# A nanobody interface with a C-terminal sorting domain

The target is a secretion system C-terminal sorting domain-containing protein from Ignavibacteriota; the sequence used may be a single domain of it.

Target sequence: MSQVRRLKQIDFDGTFSYSNEVGVDYKVPVSYSLEQNFPNPFNPETEISFSLAKSDNVTLKVYNILGSEVATLVNEFLEAGKHTIKFNASDLTSGVYLYTIKSGNFTATRKMILMK

The binder is a 124-residue nanobody, and both chains are numbered sequentially, without an antibody numbering scheme.

Starting design: QVQLVESGGGSVQAGGSLRLSCAASGSTGRPRINAWFRQAPGKGREGVAVILDTTEYADAVKGRFTISQDNAKNTLYLQMNSLKPEDTAMYYCAAIFLDSDGDVPSNNFIYQYWGQGTQVTVSS

Predicted starting complex, target first:
Amino acid sequence: MSQVRRLKQIDFDGTFSYSNEVGVDYKVPVSYSLEQNFPNPFNPETEISFSLAKSDNVTLKVYNILGSEVATLVNEFLEAGKHTIKFNASDLTSGVYLYTIKSGNFTATRKMILMK
Amino acid sequence: QVQLVESGGGSVQAGGSLRLSCAASGSTGRPRINAWFRQAPGKGREGVAVILDTTEYADAVKGRFTISQDNAKNTLYLQMNSLKPEDTAMYYCAAIFLDSDGDVPSNNFIYQYWGQGTQVTVSS
């Protein structure tokens, strides 16, 4: 569904009210996703975007390819909708890294390439 | 259905060598086997060697272990030389979905496919 809609409620007496409008269009269900970081390869900054179908506690963690956690980018409650997180890897060596999101039962992992 | 199967483990004296192999059973097109992990009793599972765009080794094994792939056979190898008692562990091969699909099944660990493990025991 590519259509964007705002909920509108009209009371009997001709008055109406709106649902609170947020930066996310809840009239069209947002599905869970984790996007490829951009730029990729990156040096040393990149952005990671993801979408949440439901508000929940979210973790977004970065691992080296040996499986060791090297950063936690998100560990907090986030509202449903799209989110973008900046990541600065100045303290990491060049190489391949993995980022994993968890929100309720949703998890996803993607790789990113740091080229200093 | 994909199963990863390790082989080549065993007992060896310190200073010895072993070569581990990992093969996938089942259809082609599954994730490529790309990693070795190990777990000693009472410890967490740790990465040993990984091929993923680059090759990386744990510091404890650099210069002694060599990871390699035979992509035609979808087989992963770990050559372990100059073995030490500290290398005693269950060794697992693993694979990860890392292509642009991004929609990898949920779990708390980034490697989704694992073998049953092969025991390596290094005596003093």
């Amino acid at each position: 569904m590519s259509q964007v809609r705002r909920l509108k409620q009209i009371d009997f007496d001709g008055t109406f009210s709106y649902s609170n409008e947020v930066g996310v269009d809840y009239k069209v269900p947002v599905s869970y996703s984790l996007e490829q970081n951009f730029p990729n390869p990156f040096n040393p900054e990149t952005e990671i975007s993801f979408s949440l179908a439901k508000s929940d506690n979210v973790t977004l963690k970065v691992y080296n390819i040996l499986g060791s956690e090297v950063a936690t980018l998100v560990n907090e409650f986030l509202e449903a909708g799209k989110h973008t997180i900046k990541f600065n890897a100045s303290d990491l060596t060049s190489g391949v890294y993995l980022y994993t999101i968890k929100s309720g039962n949703f998890t996803a992992t993607r790789k990113m390439i740091l080229m200093k | 259905q994909v199963q990863l199967v390790e082989s080549g483990g065993g007992s060896v004296q310190a200073g010895g060598s072993l070569r581990l192999s990992c093969a996938a059973s089942g259809s082609t097109g599954r994730p490529r086997i790309n990693a070795w992990f190990r777990q000693a009793p009472g410890k967490g599972r740790e990465g040993v060697a990984v091929i993923l765009d680059t090759t990386e080794y744990a510091d404890a094994v650099k210069g002694r272990f060599t990871i390699s792939q035979d992509n035609a056979k979808n087989t992963l190898y770990l050559q372990m030389n100059s073995l030490k008692p500290e290398d005693t562990a269950m060794y697992y091969c693993a694979a990860i979905f890392l292509d642009s699909d991004g929609d990898v099944p949920s779990n708390n660990f980034i490697y989704q496919y694992w073998g049953q493990g092969t025991q390596v025991t290094v005596s003093s």

The site on the target combines strand residues, including Tyr63, Val96, Leu98, Lys102 and Thr107 to Lys111, with a loop carrying Ile65, Leu66 and Gly67. The binder's CDR2 initially lies against Ile65, Leu66 and Val96, while its CDR3 reaches across the strands. All structures and binding outcomes here come from computation, not from measurement. Each trial is compared with the baseline, the best design up to that point.

## CDR2 and CDR3 around the site

Trial 1 puts tyrosine in place of both Val50 and Val104 of the binder. Val50 rests against target Ile65 and Leu66, whereas Val104 only grazes target Thr107, Ala108 and Thr109. Predicted binding is reduced, and the baseline stands. The variant has no reliable pose; crowding by either large ring is plausible but cannot be established.

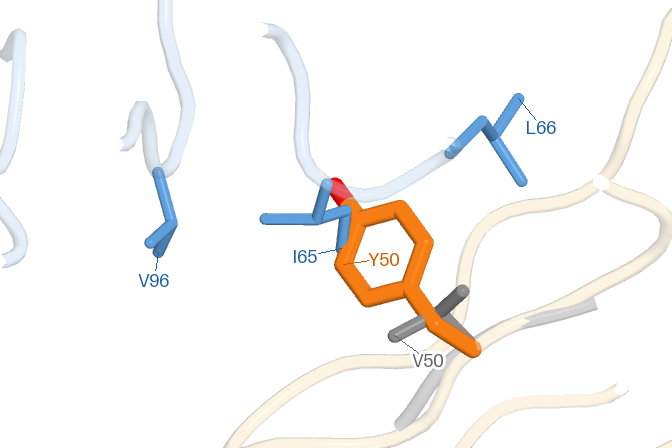
Tyrosine (orange) in place of Val50 (gray) near target Ile65, Leu66 and Val96 (blue), with the variant superimposed on the earlier pose. Only one of the repeated predictions is pictured each time, with dashes for its possible hydrogen bonds; the text counts only contacts that most of the models share.

Trial 2 places tyrosine at binder Asp103, a CDR3 residue with no consistent target contact. The variant is expected to be a stronger binder and becomes the baseline. Tyr103 packs against target Ala108, so the gain probably comes from exchanging an unpartnered charge for a ring that can cover nonpolar surface.

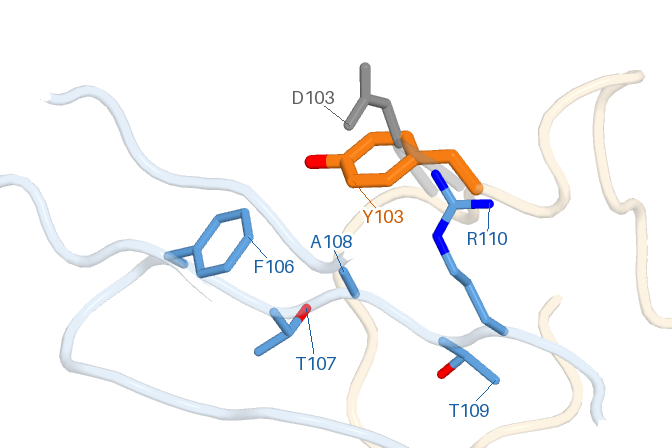
Tyrosine in place of Asp103, with target Phe106 through Arg110.

Trial 3 introduces serine in place of binder Asn108, which in this baseline just brushes target Lys102. Predicted binding is essentially unchanged, and the replacement is not kept. Ser108 lies lightly against target Thr107 and Thr109, suggesting that either small polar residue serves at this stage.

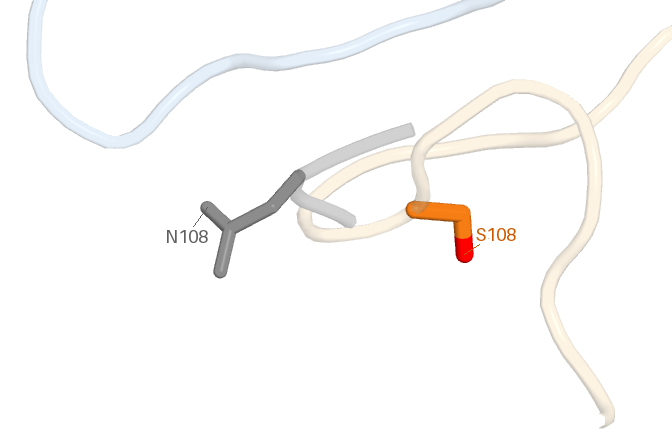
Serine in place of Asn108, with the earlier binder superimposed on the new pose and no target residue near enough to draw.

## CDR2 beside target Ile65, Leu66 and Val96

In trial 4, phenylalanine replaces binder Thr54, which has only marginal contact with target Ile65 and Val96. The modelled interface deteriorates, so threonine stays. Phe54 does pack against target Gly95, Val96 and Ile113, but accommodating the ring may cost more than that packing returns.

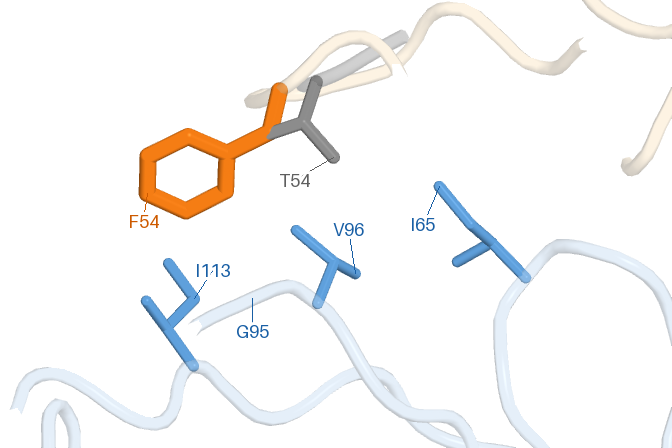
Phenylalanine in place of Thr54, with target Ile65, Gly95, Val96 and Ile113.

Trial 5 combines methionine in place of the same Thr54 with glutamine in place of binder Asp101, which skims target Gln36 and Arg110. This variant is predicted to bind more weakly and is set aside. Met54 packs on target Gly95 and Val96, Gln101 forms a backbone hydrogen bond with target Arg110, and binder Tyr111 gains packing on target Ile65. The replacements cannot be separated, although both trials at position 54 are consistent with a preference for a small polar residue.

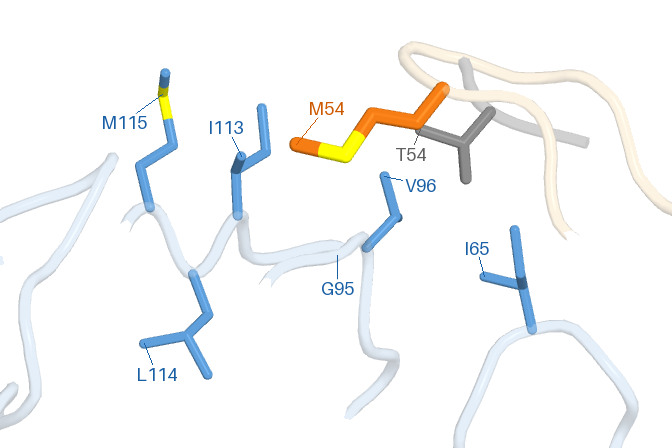
Methionine in place of Thr54, with target Ile65, Gly95, Val96 and Ile113 through Met115.

Trial 6 tests methionine in place of binder Tyr57, which sits at the fringe of target Leu66. The replacement is predicted to be damaging and is dropped. Met57 touches Leu66 just as faintly, so the contacts do not explain the loss.

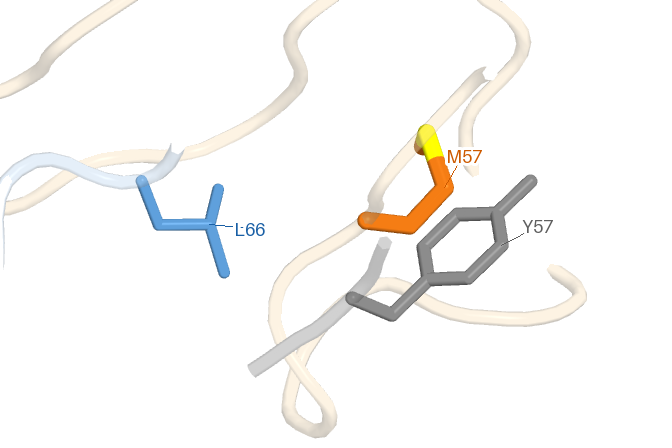
Methionine in place of Tyr57, beside target Leu66.

## Contacts along the target's strands

Trial 7 puts glycine in place of binder Asp99, which has no stable target partner, and proline in place of binder Ile110, which packs on target Tyr63. Predicted binding is improved, and both replacements enter the baseline. Gly99 forms a backbone-to-backbone hydrogen bond with target Thr109, Pro110 lies against target Tyr63 and Leu98, and the binder's framework Phe37 now meets target Gly67. Glycine may let CDR3 approach the strand while proline stiffens the loop, but neither can be credited alone.

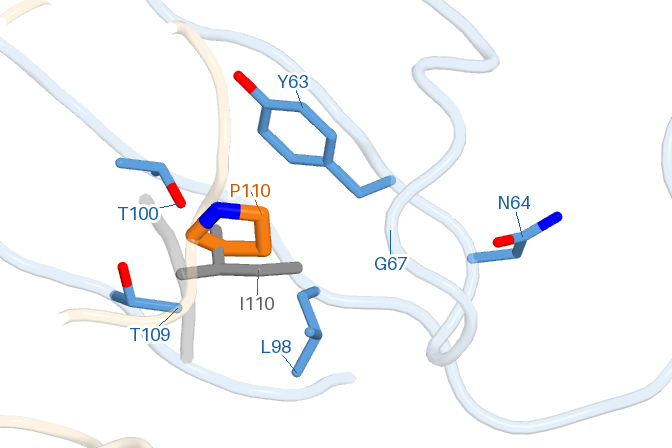
Proline in place of Ile110, with target Tyr63, Gly67, Leu98 and Thr109.

In trial 8, serine replaces binder Asp53, which packs against target Lys111 and forms a salt bridge with it. Glycine also replaces binder Val104, which has a backbone hydrogen bond to target Thr107. The design is predicted to bind more tightly, and both are carried forward. Ser53 hydrogen-bonds to Lys111, while Gly104 only grazes target Asn105 and Thr107. The salt bridge therefore seems dispensable in this combination, perhaps because a neutral hydroxyl is cheaper to desolvate or because glycine relaxes the loop.

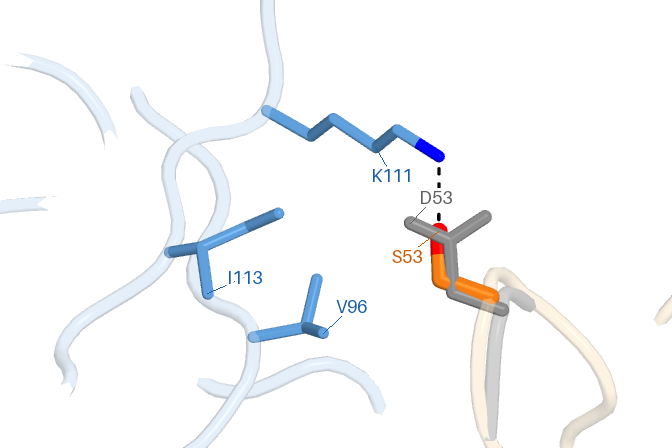
Serine in place of Asp53, with target Val96, Lys111 and Ile113.

Trial 9 places leucine at two binder CDR3 positions: Ile96, which contacts target Leu98, and Phe109, which covers target Tyr63 and Gly67. A weaker binder is expected, and neither replacement is retained. Leu96 reaches target Leu98 and Thr109, and binder Pro110 gains target Gly67. However, Leu109 keeps only Gly67, and binder Asn108 loses its packing on target Lys102. Losing the aromatic contact with Tyr63 is one possible cause.

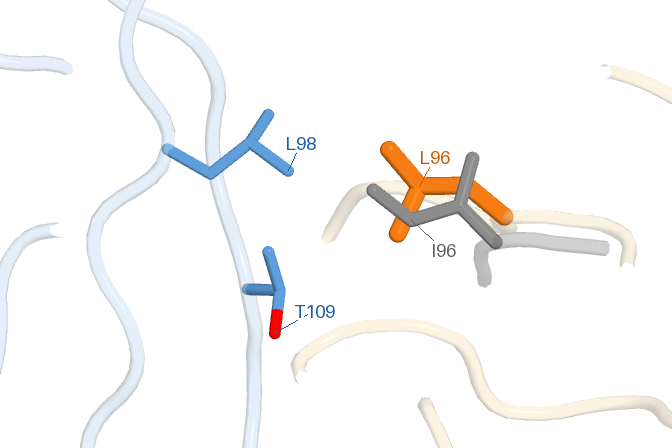
Leucine in place of Ile96, with target Leu98 and Thr109.

Trial 10 introduces tyrosine in place of binder Ser100, whose backbone bonds to that of target Leu34. It also puts phenylalanine in place of binder Tyr111, which hydrogen-bonds to the backbone of target Ile65 and packs on target Leu98. The modelled interface deteriorates sharply, leaving the baseline as it was. Tyr100 packs on target Ser33 and Phe106 but loses the Leu34 bond, and Phe111, lacking a hydroxyl, merely brushes Ile65 and Leu98. Either lost hydrogen bond could contribute.

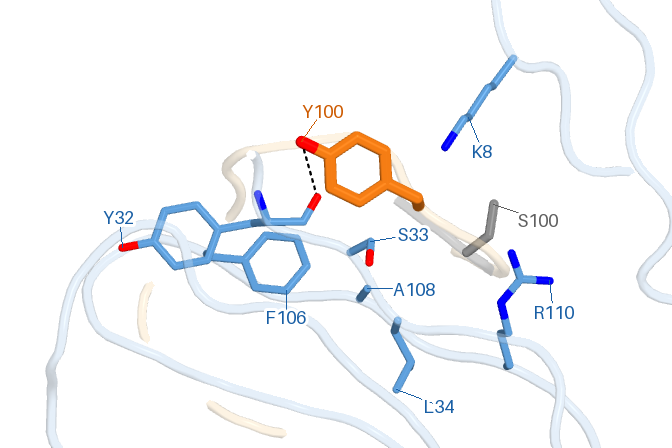
Tyrosine in place of Ser100, with target Tyr32, Ser33, Leu34, Phe106 and Arg110.

In trial 11, methionine replaces the binder's Leu98, which rests on target Thr109 and Arg110. Predicted binding is reduced, and leucine remains. Met98 keeps those partners and adds the target's Leu98 and Lys111. The wider reach does not account for the result, though ordering a more flexible side chain may carry a cost.

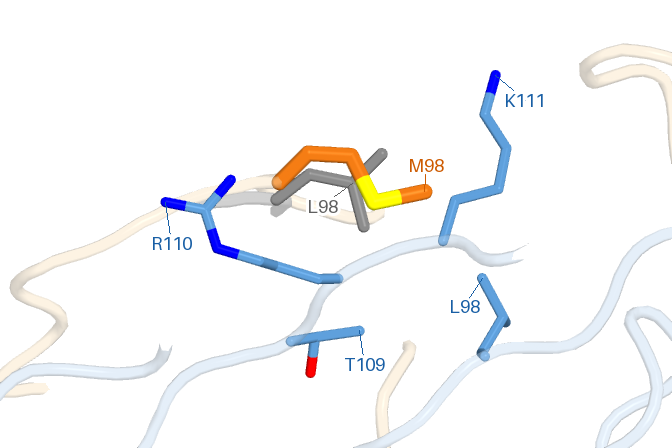
Methionine in place of binder Leu98, with target Leu98, Thr109, Arg110 and Lys111.

Trial 12 pairs alanine in place of binder Phe97, which lightly touches target Thr109, with threonine in place of binder Ser100, the backbone partner of target Leu34. The pair is predicted to be damaging and is discarded. Ala97 still grazes Thr109 and binder Leu52 gains packing on target Lys111, but Thr100 has no lasting contact. As in trial 10, the Leu34 bond disappears when position 100 grows, although removing the Phe97 ring could also unsettle CDR3.

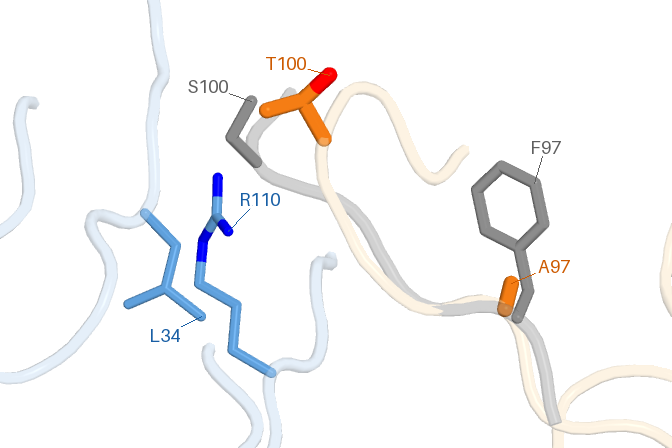
Threonine in place of Ser100 and alanine in place of Phe97, with target Leu34 and Arg110.

Trial 13 puts phenylalanine in place of binder Ile96, beside target Leu98, and returns aspartate to binder position 103, where tyrosine now packs on target Tyr32, Asn105 and Phe106. The variant is expected to be a much weaker binder and is not adopted. Phe96 still meets Leu98, whereas Asp103 has no steady partner. Together with trial 2, this points to loss of the tyrosine ring, without excluding a cost from Phe96.

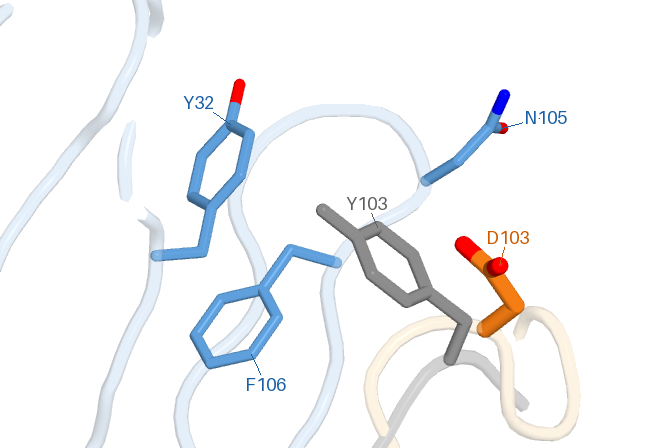
Aspartate in place of Tyr103, with target Tyr32, Asn105 and Phe106.

## Around target Ile65, Leu66 and Thr109

Trial 14 tests threonine in place of binder Tyr57, at the edge of target Leu66. Predicted binding is greatly reduced, so tyrosine is kept. Thr57 retains the faint contact and binder Ser106 gains a backbone hydrogen bond to target Lys102, but binder Ser53 loses its bond to target Lys111. Since methionine also fares poorly here, the ring may support the shape of CDR2.

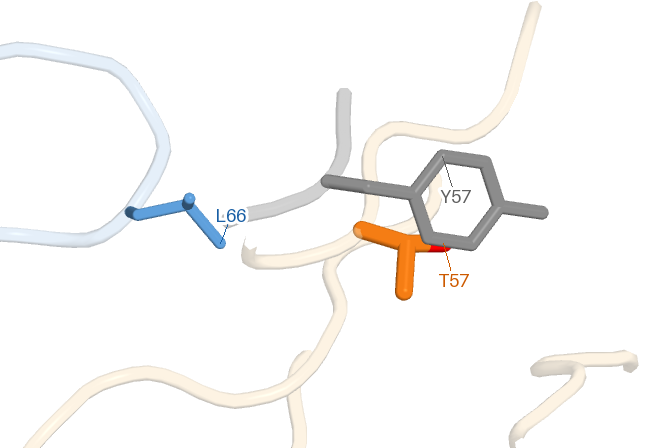
Threonine in place of Tyr57, beside target Leu66.

In trial 15, threonine replaces binder Leu52, which spans target Ile65 and Leu98. The design is predicted to bind far more weakly, and the baseline holds. Thr52 reaches only Ile65, and the bond from binder Ser53 to target Lys111 is again lost. The shorter, more polar side chain probably leaves this hydrophobic patch underfilled and lets CDR2 shift.

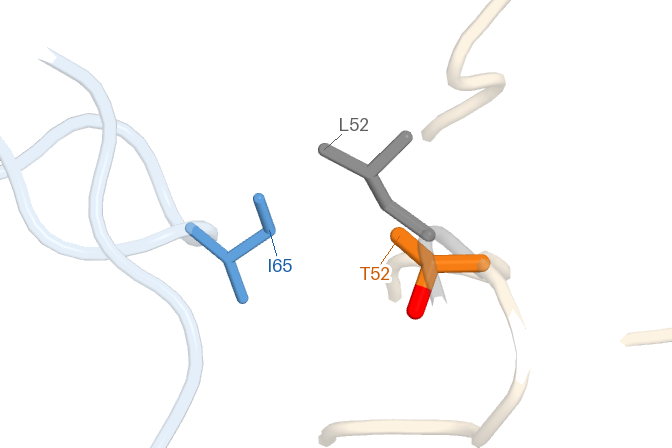
Threonine in place of Leu52 near target Ile65, with the earlier binder superimposed on the new pose.

Trial 16 introduces tryptophan in place of binder Gly99, the backbone partner of target Thr109, and aspartate in place of binder Asn107, which skims target Lys102 and Thr107. The modelled interface deteriorates, and both are left out. Trp99 preserves the backbone bond and adds packing on target Arg110, while Asp107 only grazes Lys102, forming no salt bridge. Lost glycine flexibility or a poorly paired charge could be responsible.

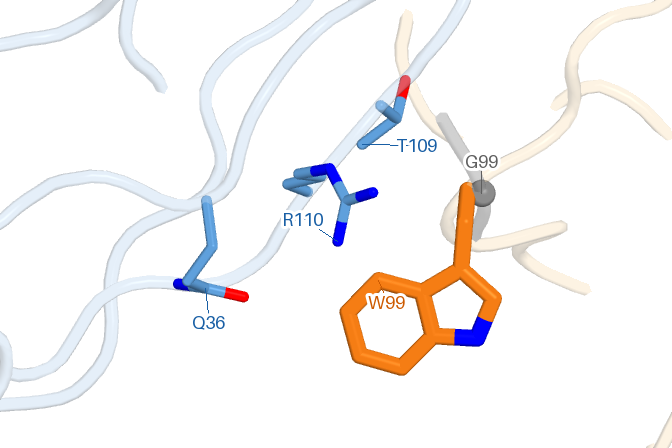
Tryptophan in place of Gly99, with target Gln36, Thr109 and Arg110.

## The assembled interface

The best design is the baseline reached in trial 8, which differs from the start at Ser53, Gly99, Tyr103, Gly104 and Pro110. Its predicted binding is greatly improved over the starting design, and its interface is modelled with confidence.

Final design: QVQLVESGGGSVQAGGSLRLSCAASGSTGRPRINAWFRQAPGKGREGVAVILSTTEYADAVKGRFTISQDNAKNTLYLQMNSLKPEDTAMYYCAAIFLGSDGYGPSNNFPYQYWGQGTQVTVSS

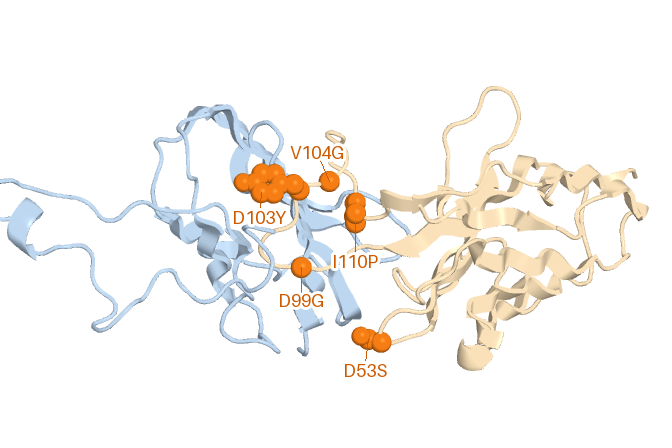
The whole final complex, with the target pale blue, the binder pale orange and side chains that differ from the start as orange spheres.

The predictions favor hydrophobic cover over target Tyr63, Ile65, Leu66, Gly67 and Leu98, supplied by binder Phe37, Val50, Leu52, Ile96, Phe109 and Pro110. Single replacements most directly support leucine at binder positions 52 and 98, tyrosine at 103 against target Tyr32, Asn105 and Phe106, and tyrosine at 57 despite its slight contact.

The favored polar contacts are largely to the target's backbone: binder Gly47 with Leu66, Gly99 with Thr109, Ser100 with Leu34, and Tyr111 with Ile65. Small residues at binder positions 99, 100 and 104 and a hydroxyl-bearing ring at 111 appear suitable, though that evidence comes from paired replacements. Binder Ser53 offers target Lys111 a neutral partner, and binder Asn108 meets target Thr59, Tyr63 and Lys102.

The predictions disfavor aspartate at binder position 103, threonine at 52, loss of the ring at 57, methionine at 98 and bulky hydrophobic residues at 54. Extra contact alone is a poor guide on this target, particularly when it comes at the expense of an existing hydrogen bond.